The target is a HIRAN domain-containing protein from Pseudomonadota.

Target sequence: MNRRSFLSTLTALLGAGGASAATLSLGGQSNTEHRIELLRSPIAGFQYHDGETVWSQLRVADALQLIREADNVHDPRAVRVEWQGHILGYVPRLDNATISYLLDHQQNLQAYITALEESRNPWQRVTFTVHLAT

Starting binder sequence: HEGESEEEREARIKKLLEKAYEEFVAWMKEVAENSRSKEAIEEIKRYFVILLMLMVKHGEEELMFKLTKAIFEFLAIVQ

A model of the two together, with the target as the first chain:
């Protein structure tokens, strides 16, 4: 009963808000006990930071640190992505509102590398995921 | 909606988000009290993310806080 009512209301929201099928595709994320997957994303700005310097040391499944940059004058929702103290870049602007909100409310976020690729396209170099620990 | 101003559309979206929040909380309670199946819990987690992202898109900060609190309370009961 409540599930059906909720889904009906959600359908009306997707029509009213102009949300795309991409928003619904987030529901295909892998979830495990005690974690909720929030995001799978490339690192924004990978070419402008320390990524090439540490490239040979990066491994799939390596932990990443998410650092809130609330004082960033260009993006008040900025979230910096670090590996062992090295800046790799940022959570993309399109995806950072949820991540910054959760960080600002002291939620436990876990991030790690899911893919590494040799590429001239910096958006293809590092893919990572963010989970909410529950 | 034909003839709807931007203000009217945002008000309608806010009412729909409030309704969705209430229905989602009721659905979580129903799952927690009746079945607690792994499938139902995983579905709740997936729709939590979708609903949260819609609330973020439309700047509904109070609903975002309420939803986040509700999902943690639900998971504390069922996990």
């Amino acid at each position: 009963m409540n599930r059906r009512s909720f889904l009906s209301t959600l359908t009306a929201l997707l029509g009213a808000g102009g949300a795309s099928a991409a928003t619904l595709s987030l529901g295909g994320q892998s979830n495990t006990e005690h974690r909720i997957e929030l995001l799978r994303s490339p690192i924004a700005g990978f070419q402008y930071h320390d990524g090439e310097t540490v490239w040979s040391q990066l491994r799939v499944a390596d932990a990443l640190q998410l650092i809130r940059e609330a004082d960033n004058v260009h993006d008040p929702r900025a979230v910096r992505v670090e590996w062992q103290g090295h800046i790799l870049g940022y959570v993309p602007r399109l995806d950072n509102a949820t991540i910054s909100y959760l960080l600002d409310h002291q939620q436990n976020l876990q991030a790690y590398i899911t893919a590494l690729e040799e590429s001239r396209n910096p958006w293809q170099r590092v893919t990572f995921t963010v989970h909410l620990a529950t | 909606h034909e003839g709807e101003s931007e203000e009217e559309r945002e008000a309608r979206i806010k009412k729909l988000l409030e309704k969705a929040y209430e229905e989602f909380v009721a659905w979580m309670k129903e799952v927690a009290e009746n079945s607690r199946s792994k499938e139902a819990i995983e579905e709740i987690k997936r729709y939590f993310v979708i609903l949260l992202m819609l609330m973020v898109k439309h700047g509904e900060e109070e609903l975002m806080f309420k939803l986040t609190k509700a999902i943690f309370e639900f998971l504390a009961i069922v996990q």

All structures and binding effects described here are predictions from computer models of the interface, not measurements.

## Design 1: Val49

Threonine in place of Val49, in the binder's second helix, is predicted to be deleterious. Valine only grazes the target's Ile36, Glu37 and Leu38, whereas threonine settles against Leu38. Placing a hydroxyl among largely nonpolar neighbours may cost more than the closer contact returns. The starting sequence remains the working design.

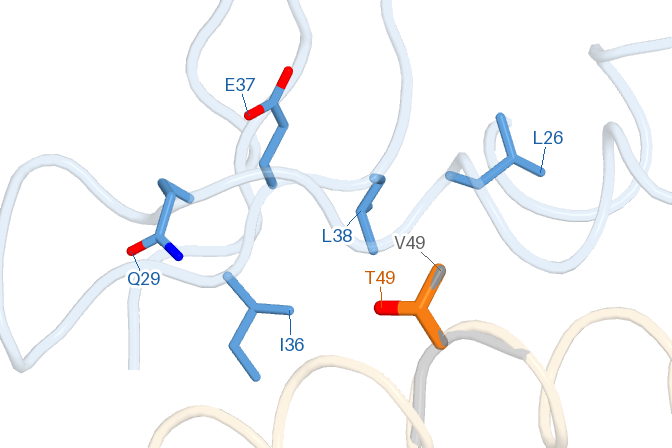
Threonine in place of Val49 near the target's Ile36, Glu37 and Leu38, with the old side chain gray, the new one orange and target residues blue. The close-ups each come from a single predicted structure, whose polar contacts are dashed; the text follows the consensus of the predictions, so the two can differ.

## Design 2: Phe48

With methionine in place of Phe48, also in helix 2, the binder is less likely to bind, by the model. The phenyl ring lies against the target's Ile36 and Leu132, while methionine merely brushes Ile36. The binder's Lys45, Leu52 and Met53 also lose contacts, suggesting that a broad, rigid ring helps seat the helix. Phe48 stays.

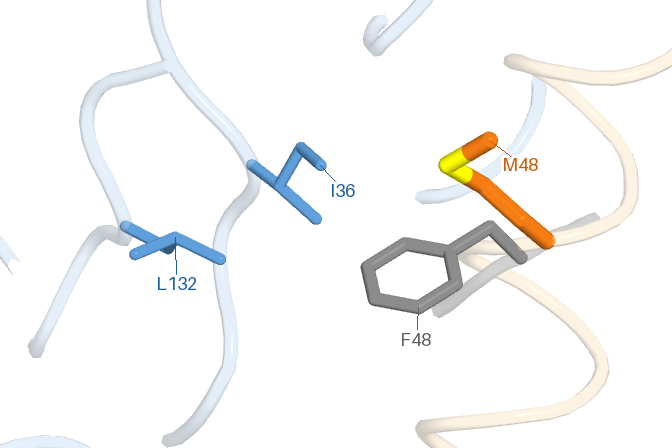
Methionine in place of Phe48, with the target's Ile36 and Leu132.

## Design 3: Lys45 and His58

Tryptophan in place of Lys45, together with threonine in place of His58, gives a poorer predicted binder. Lysine hydrogen-bonds to the backbone of the target's Thr32 and rests on Ile36; tryptophan instead meets Leu102 and Leu132 as the binder shifts position. At the end of helix 2, threonine loses histidine's faint contact with the target's Gly17. The effects cannot be separated, and neither mutation is kept.

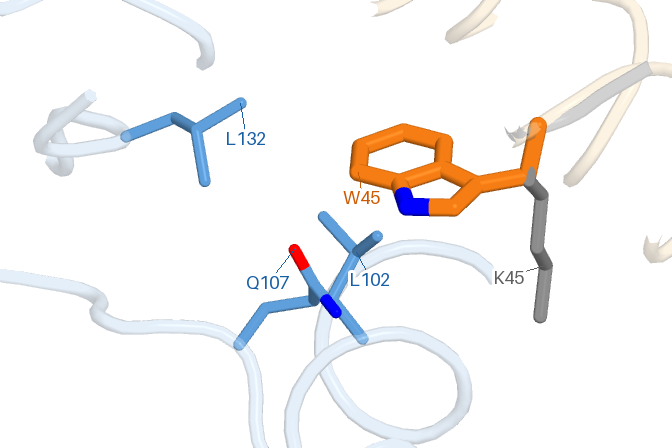
Tryptophan in place of Lys45 near the target's Leu102, Gln107 and Leu132, with the old binder overlaid on the new pose.

## Design 4: Ile71

Valine in place of Ile71, in helix 3, is predicted to be neutral. Isoleucine scarcely reaches the target's Ile36, and the shorter valine makes no lasting contact, so this marginal touch appears to contribute little. The working design is unchanged.

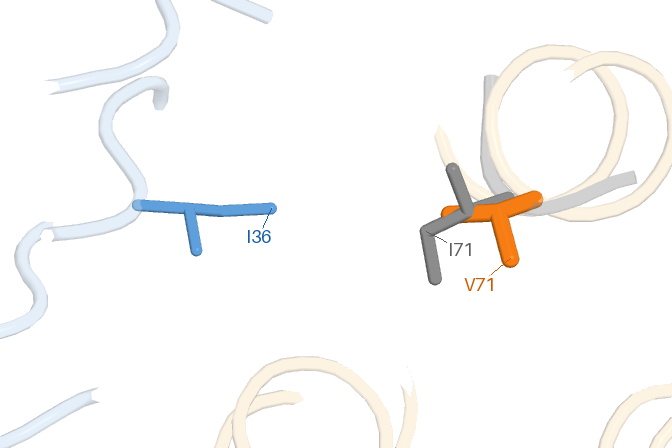
Valine in place of Ile71, with the target's Ile36.

## Design 5: Met53

Phenylalanine in place of Met53, in helix 2, is expected to help. Methionine contacts the target's Leu26; phenylalanine retains that contact and extends to Leu39 and Thr98, while the binder's Val49 also comes against Leu26. The ring probably fills a largely hydrophobic space between the target's loop, strand and helix more completely. This becomes the working design.

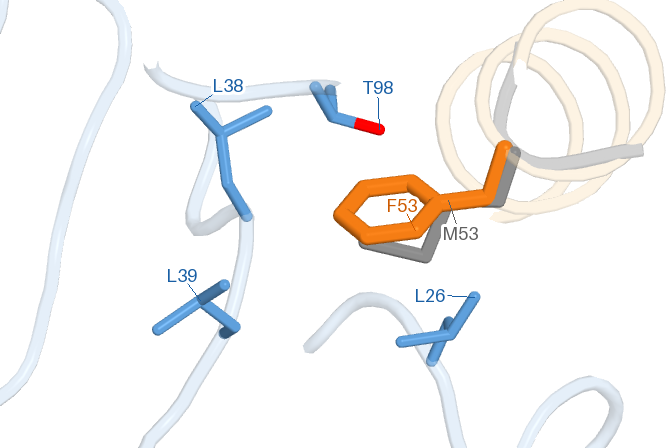
Phenylalanine in place of Met53, among the target's Leu26, Leu38, Leu39 and Thr98.

## Design 6: Glu30 and Phe48

Combining threonine in place of Glu30 with glutamate in place of Phe48 makes the binder far inferior by the score. In helix 1, threonine preserves the hydrogen bond to the target's Asn2. Glutamate, however, loses the ring's contacts with the target's Ile36 and Leu132, and the binder moves. A charge facing this hydrophobic patch is the likelier cause, although neither mutation is tested alone. Both are discarded.

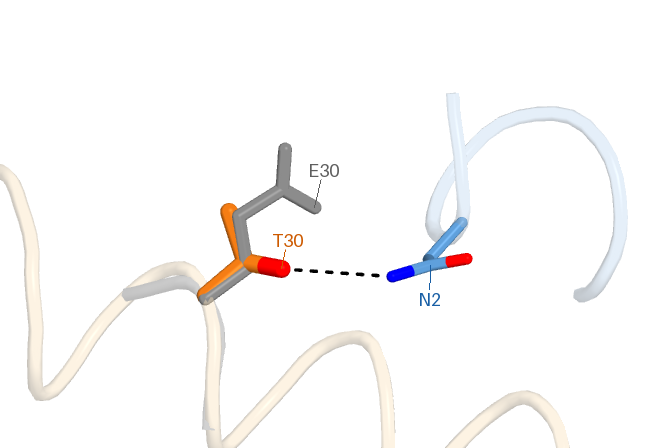
Threonine in place of Glu30 beside the target's Asn2, with the old binder overlaid on the new pose.

## Design 7: Phe53

Tryptophan in place of Phe53 yields a poorer predicted binder. The indole still touches the target's Leu26 and Thr98 but exchanges Leu39 for Leu38. Since phenylalanine also outperforms methionine, the site seems to reward a particular shape more than sheer bulk. Phe53 is retained.

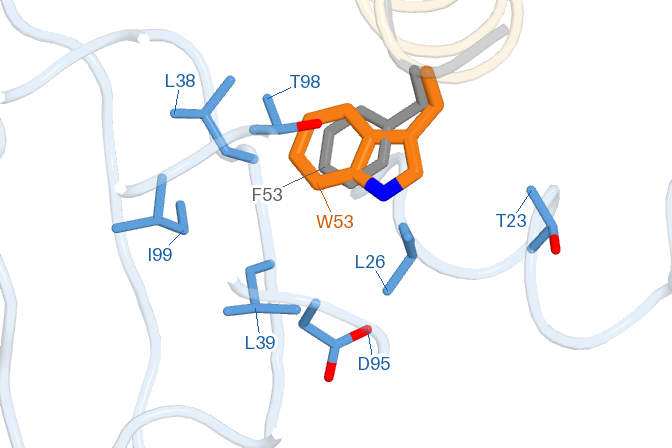
Tryptophan in place of Phe53, surrounded by target residues including Leu26, Leu38, Leu39 and Thr98.

## Design 8: Lys45

Threonine in place of Lys45 is predicted to be strongly deleterious. In the working design, lysine lies along the target's Ile36; threonine gives this up and hydrogen-bonds to Ser30. A long, flexible side chain may be needed to cover Ile36, which the earlier tryptophan also leaves. Lysine stays.

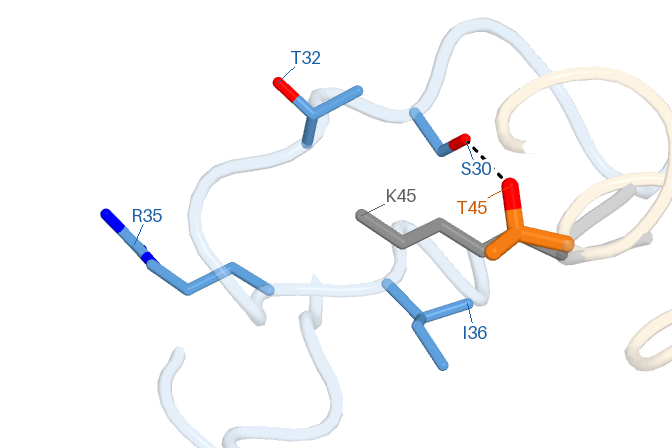
Threonine in place of Lys45, with the target's Ser30, Thr32, Arg35 and Ile36.

## Design 9: Lys19

With threonine in place of Lys19, in helix 1, the binder is about as likely to bind, by the model. Both side chains rest against the target's Thr9, so this contact apparently requires neither lysine's length nor its charge. The mutation is not carried forward.

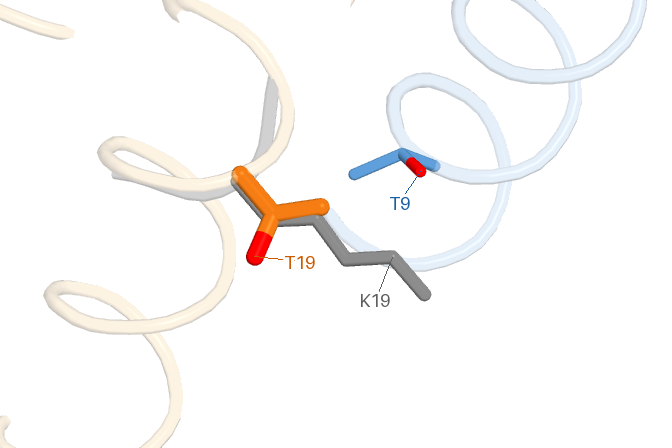
Threonine in place of Lys19, beside the target's Thr9.

## Design 10: Leu51

Arginine in place of Leu51, in helix 2, is expected to hurt greatly. Leucine sits against the target's Phe6, whereas arginine finds no stable partner. The binder is displaced, and its Leu16, Lys19 and Ala20 lose contacts with the target's Ala12, Thr9 and Phe6, respectively. A long, charged side chain probably disrupts the nonpolar surface that receives this target helix. Leu51 is kept.

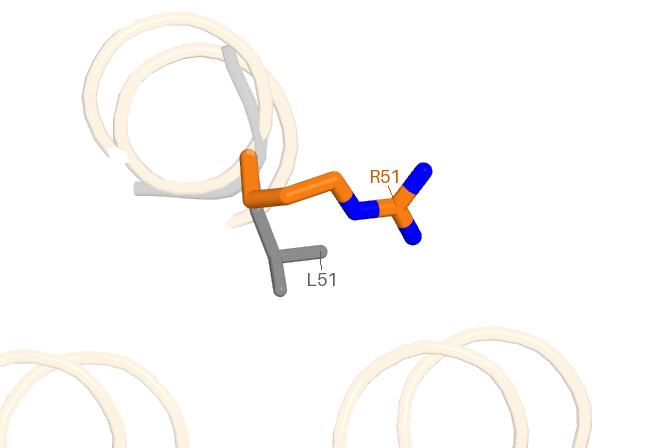
Arginine in place of Leu51, with the old binder overlaid on the new pose and no target residue near enough to draw.

## Design 11: Glu23 and Phe48

Leucine in place of Glu23, paired with methionine in place of Phe48, gives a much poorer predicted binder. In helix 1, leucine still contacts the target's Ser5 and Phe6 but cannot form glutamate's hydrogen bond to Thr9. Methionine loses hold of the target's Ile36 and Leu132. It is already unfavorable alone, and the missing hydrogen bond may add to the penalty. The working design keeps both original residues.

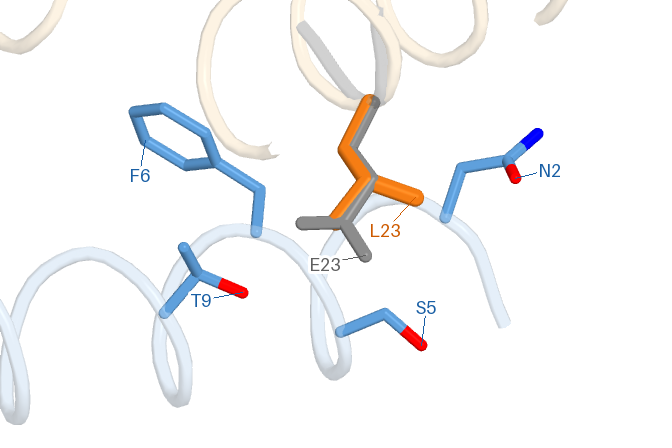
Leucine in place of Glu23 near the target's Ser5, Phe6 and Thr9, with the old binder overlaid on the new pose.

## Design 12: Tyr47 and Phe72

Glycine in place of Tyr47, together with lysine in place of Phe72, is predicted to be beneficial. In helix 2, tyrosine contacts the target's Phe6, Leu7 and Leu10, while glycine only skims Phe6. In helix 3, lysine gives up phenylalanine's contact with the target's Leu132, keeps Thr134 and gains a hydrogen bond to Gln107.

The binder's Leu54 also reaches the target's Leu13. The new hydrogen bond may help, or removing tyrosine may let the helices settle differently, but neither mutation can be credited alone. Both enter the working design.

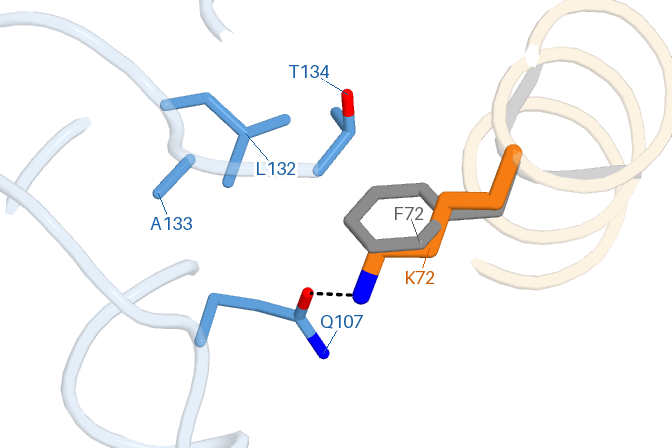
Lysine in place of Phe72, with the target's Gln107, Leu132 and Thr134.

## Design 13: Phe65

Isoleucine in place of Phe65, in helix 3, leaves the design comparable by the score. Phenylalanine has little contact with the target's Tyr101 in the working design's model; isoleucine makes a backbone hydrogen bond to it and touches His105. Meanwhile, the binder's Ile50 loses the target's Leu24, so gains and losses may cancel. Phe65 remains.

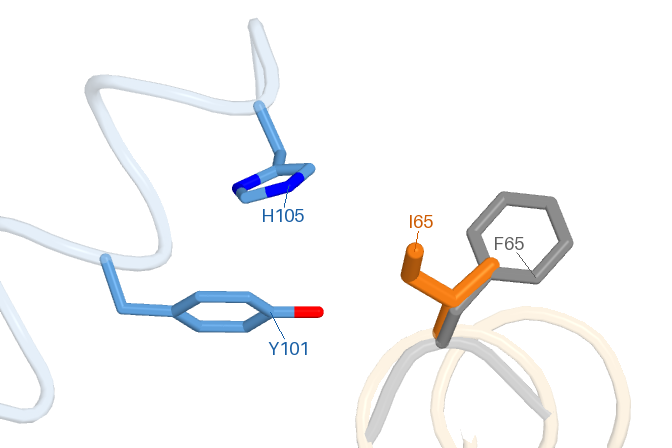
Isoleucine in place of Phe65, with the target's Tyr101 and His105.

## Design 14: Val56

Alanine in place of Val56, in helix 2, makes the binder more likely to bind, by the model. Both residues contact the target's Ala97 and Thr98. With alanine, however, the binder's Phe53 gains the target's Leu38 and Asp95, and its Glu61 reaches Tyr101, although Lys72 leaves Thr134. The smaller side chain plausibly allows a closer approach to the target helix. Ala56 joins the working design.

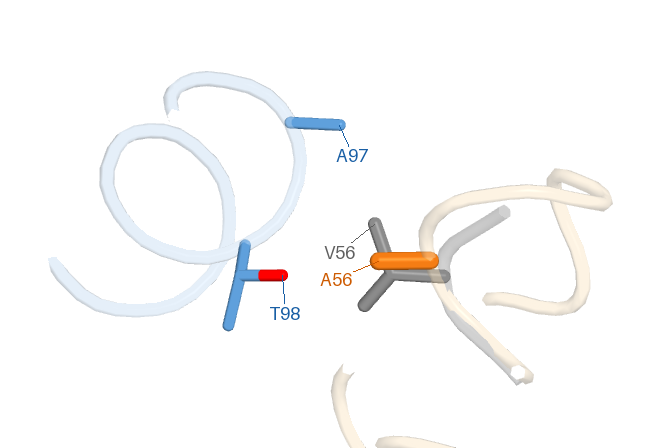
Alanine in place of Val56, against the target's Ala97 and Thr98.

## Design 15: Ile50

Glutamine in place of Ile50, in helix 2, is expected neither to help nor to hurt. Isoleucine touches the target's Leu10 and Leu24, and glutamine keeps only Leu10. A new contact between the binder's Glu43 and the target's Arg3 may compensate, or Leu24 may matter little. The mutation is set aside.

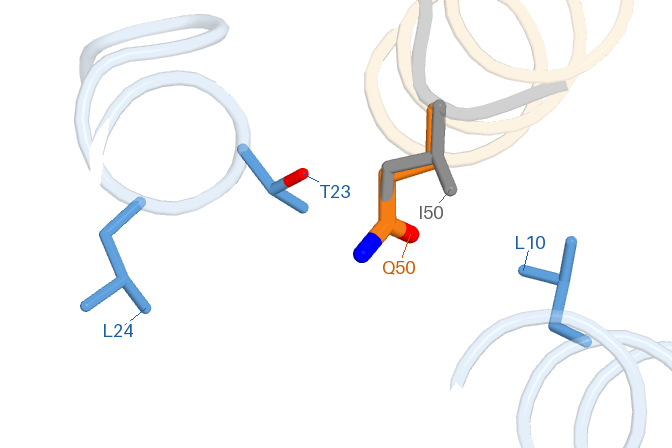
Glutamine in place of Ile50, with the target's Leu10, Thr23 and Leu24.

## Design 16: Arg46

Valine in place of Arg46, in helix 2, gives an equally good predicted binder. Arginine leans on the target's Leu26, which valine does not reach. The binder's Phe53 picks up that leucine instead, perhaps offsetting the loss. The working design retains arginine.

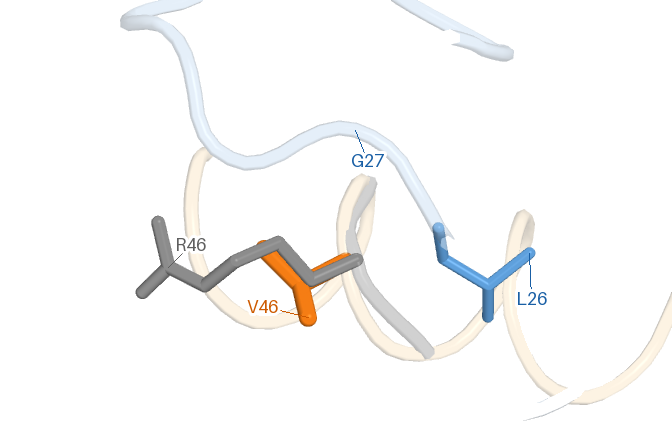
Valine in place of Arg46, near the target's Leu26 and Gly27.

## Design 17: Leu17 and Leu75

Glutamate in place of Leu17, with isoleucine in place of Leu75, is predicted to be neutral. In helix 1, glutamate maintains the contact with the target's Leu13, presumably through its methylene groups. In helix 3, leucine lies against the target's Ile36 and Thr134, whereas isoleucine only grazes Glu33 and Thr134. The binder's Lys72 regains Thr134, which may compensate. Neither mutation is adopted.

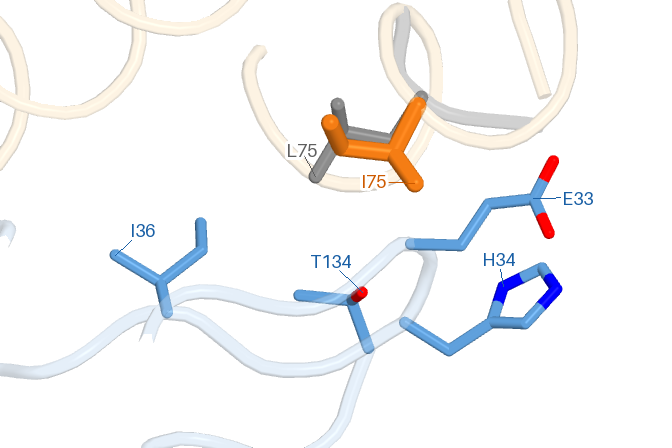
Isoleucine in place of Leu75, with the target's Glu33, His34, Ile36 and Thr134.

## What the predictions favor

The best design overall is design 14, which carries Gly47, Phe53, Ala56 and Lys72. It is a far better predicted binder than the starting sequence, and its interface is modelled with confidence.

Final binder sequence: HEGESEEEREARIKKLLEKAYEEFVAWMKEVAENSRSKEAIEEIKRGFVILLFLMAKHGEEELMFKLTKAIKEFLAIVQ

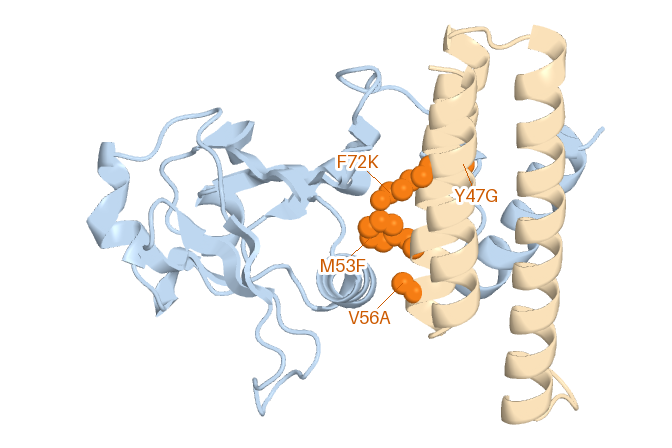
The final complex, with the target pale blue, the binder pale orange and the side chains that differ from the start as orange spheres.

The predictions favor a binder whose second helix presents well-fitted nonpolar side chains: phenylalanine at 48 for the target's Ile36 and Leu132, leucine at 51 for Phe6, and phenylalanine at 53 for Leu38, Leu39 and Thr98. Valine is preferred to threonine at binder position 49, and a small alanine suits position 56, opposite the target's Ala97 and Thr98.

Around this core, the models favor the binder's long Lys45 across the target's Ile36 and, as a pair, Gly47 with a Lys72 that hydrogen-bonds to the target's Gln107. Helix 1 follows the target's N-terminal helix, where Glu23's hydrogen bond to the target's Thr9 may be worth preserving. Binder positions 19, 46, 50, 65 and 71, and 17 and 75 together, tolerate the substitutions tried.

The changes to avoid, by these predictions, are charge at binder position 51 and probably 48, methionine at 48, a short polar residue at 45, and a ring as large as tryptophan's at 53.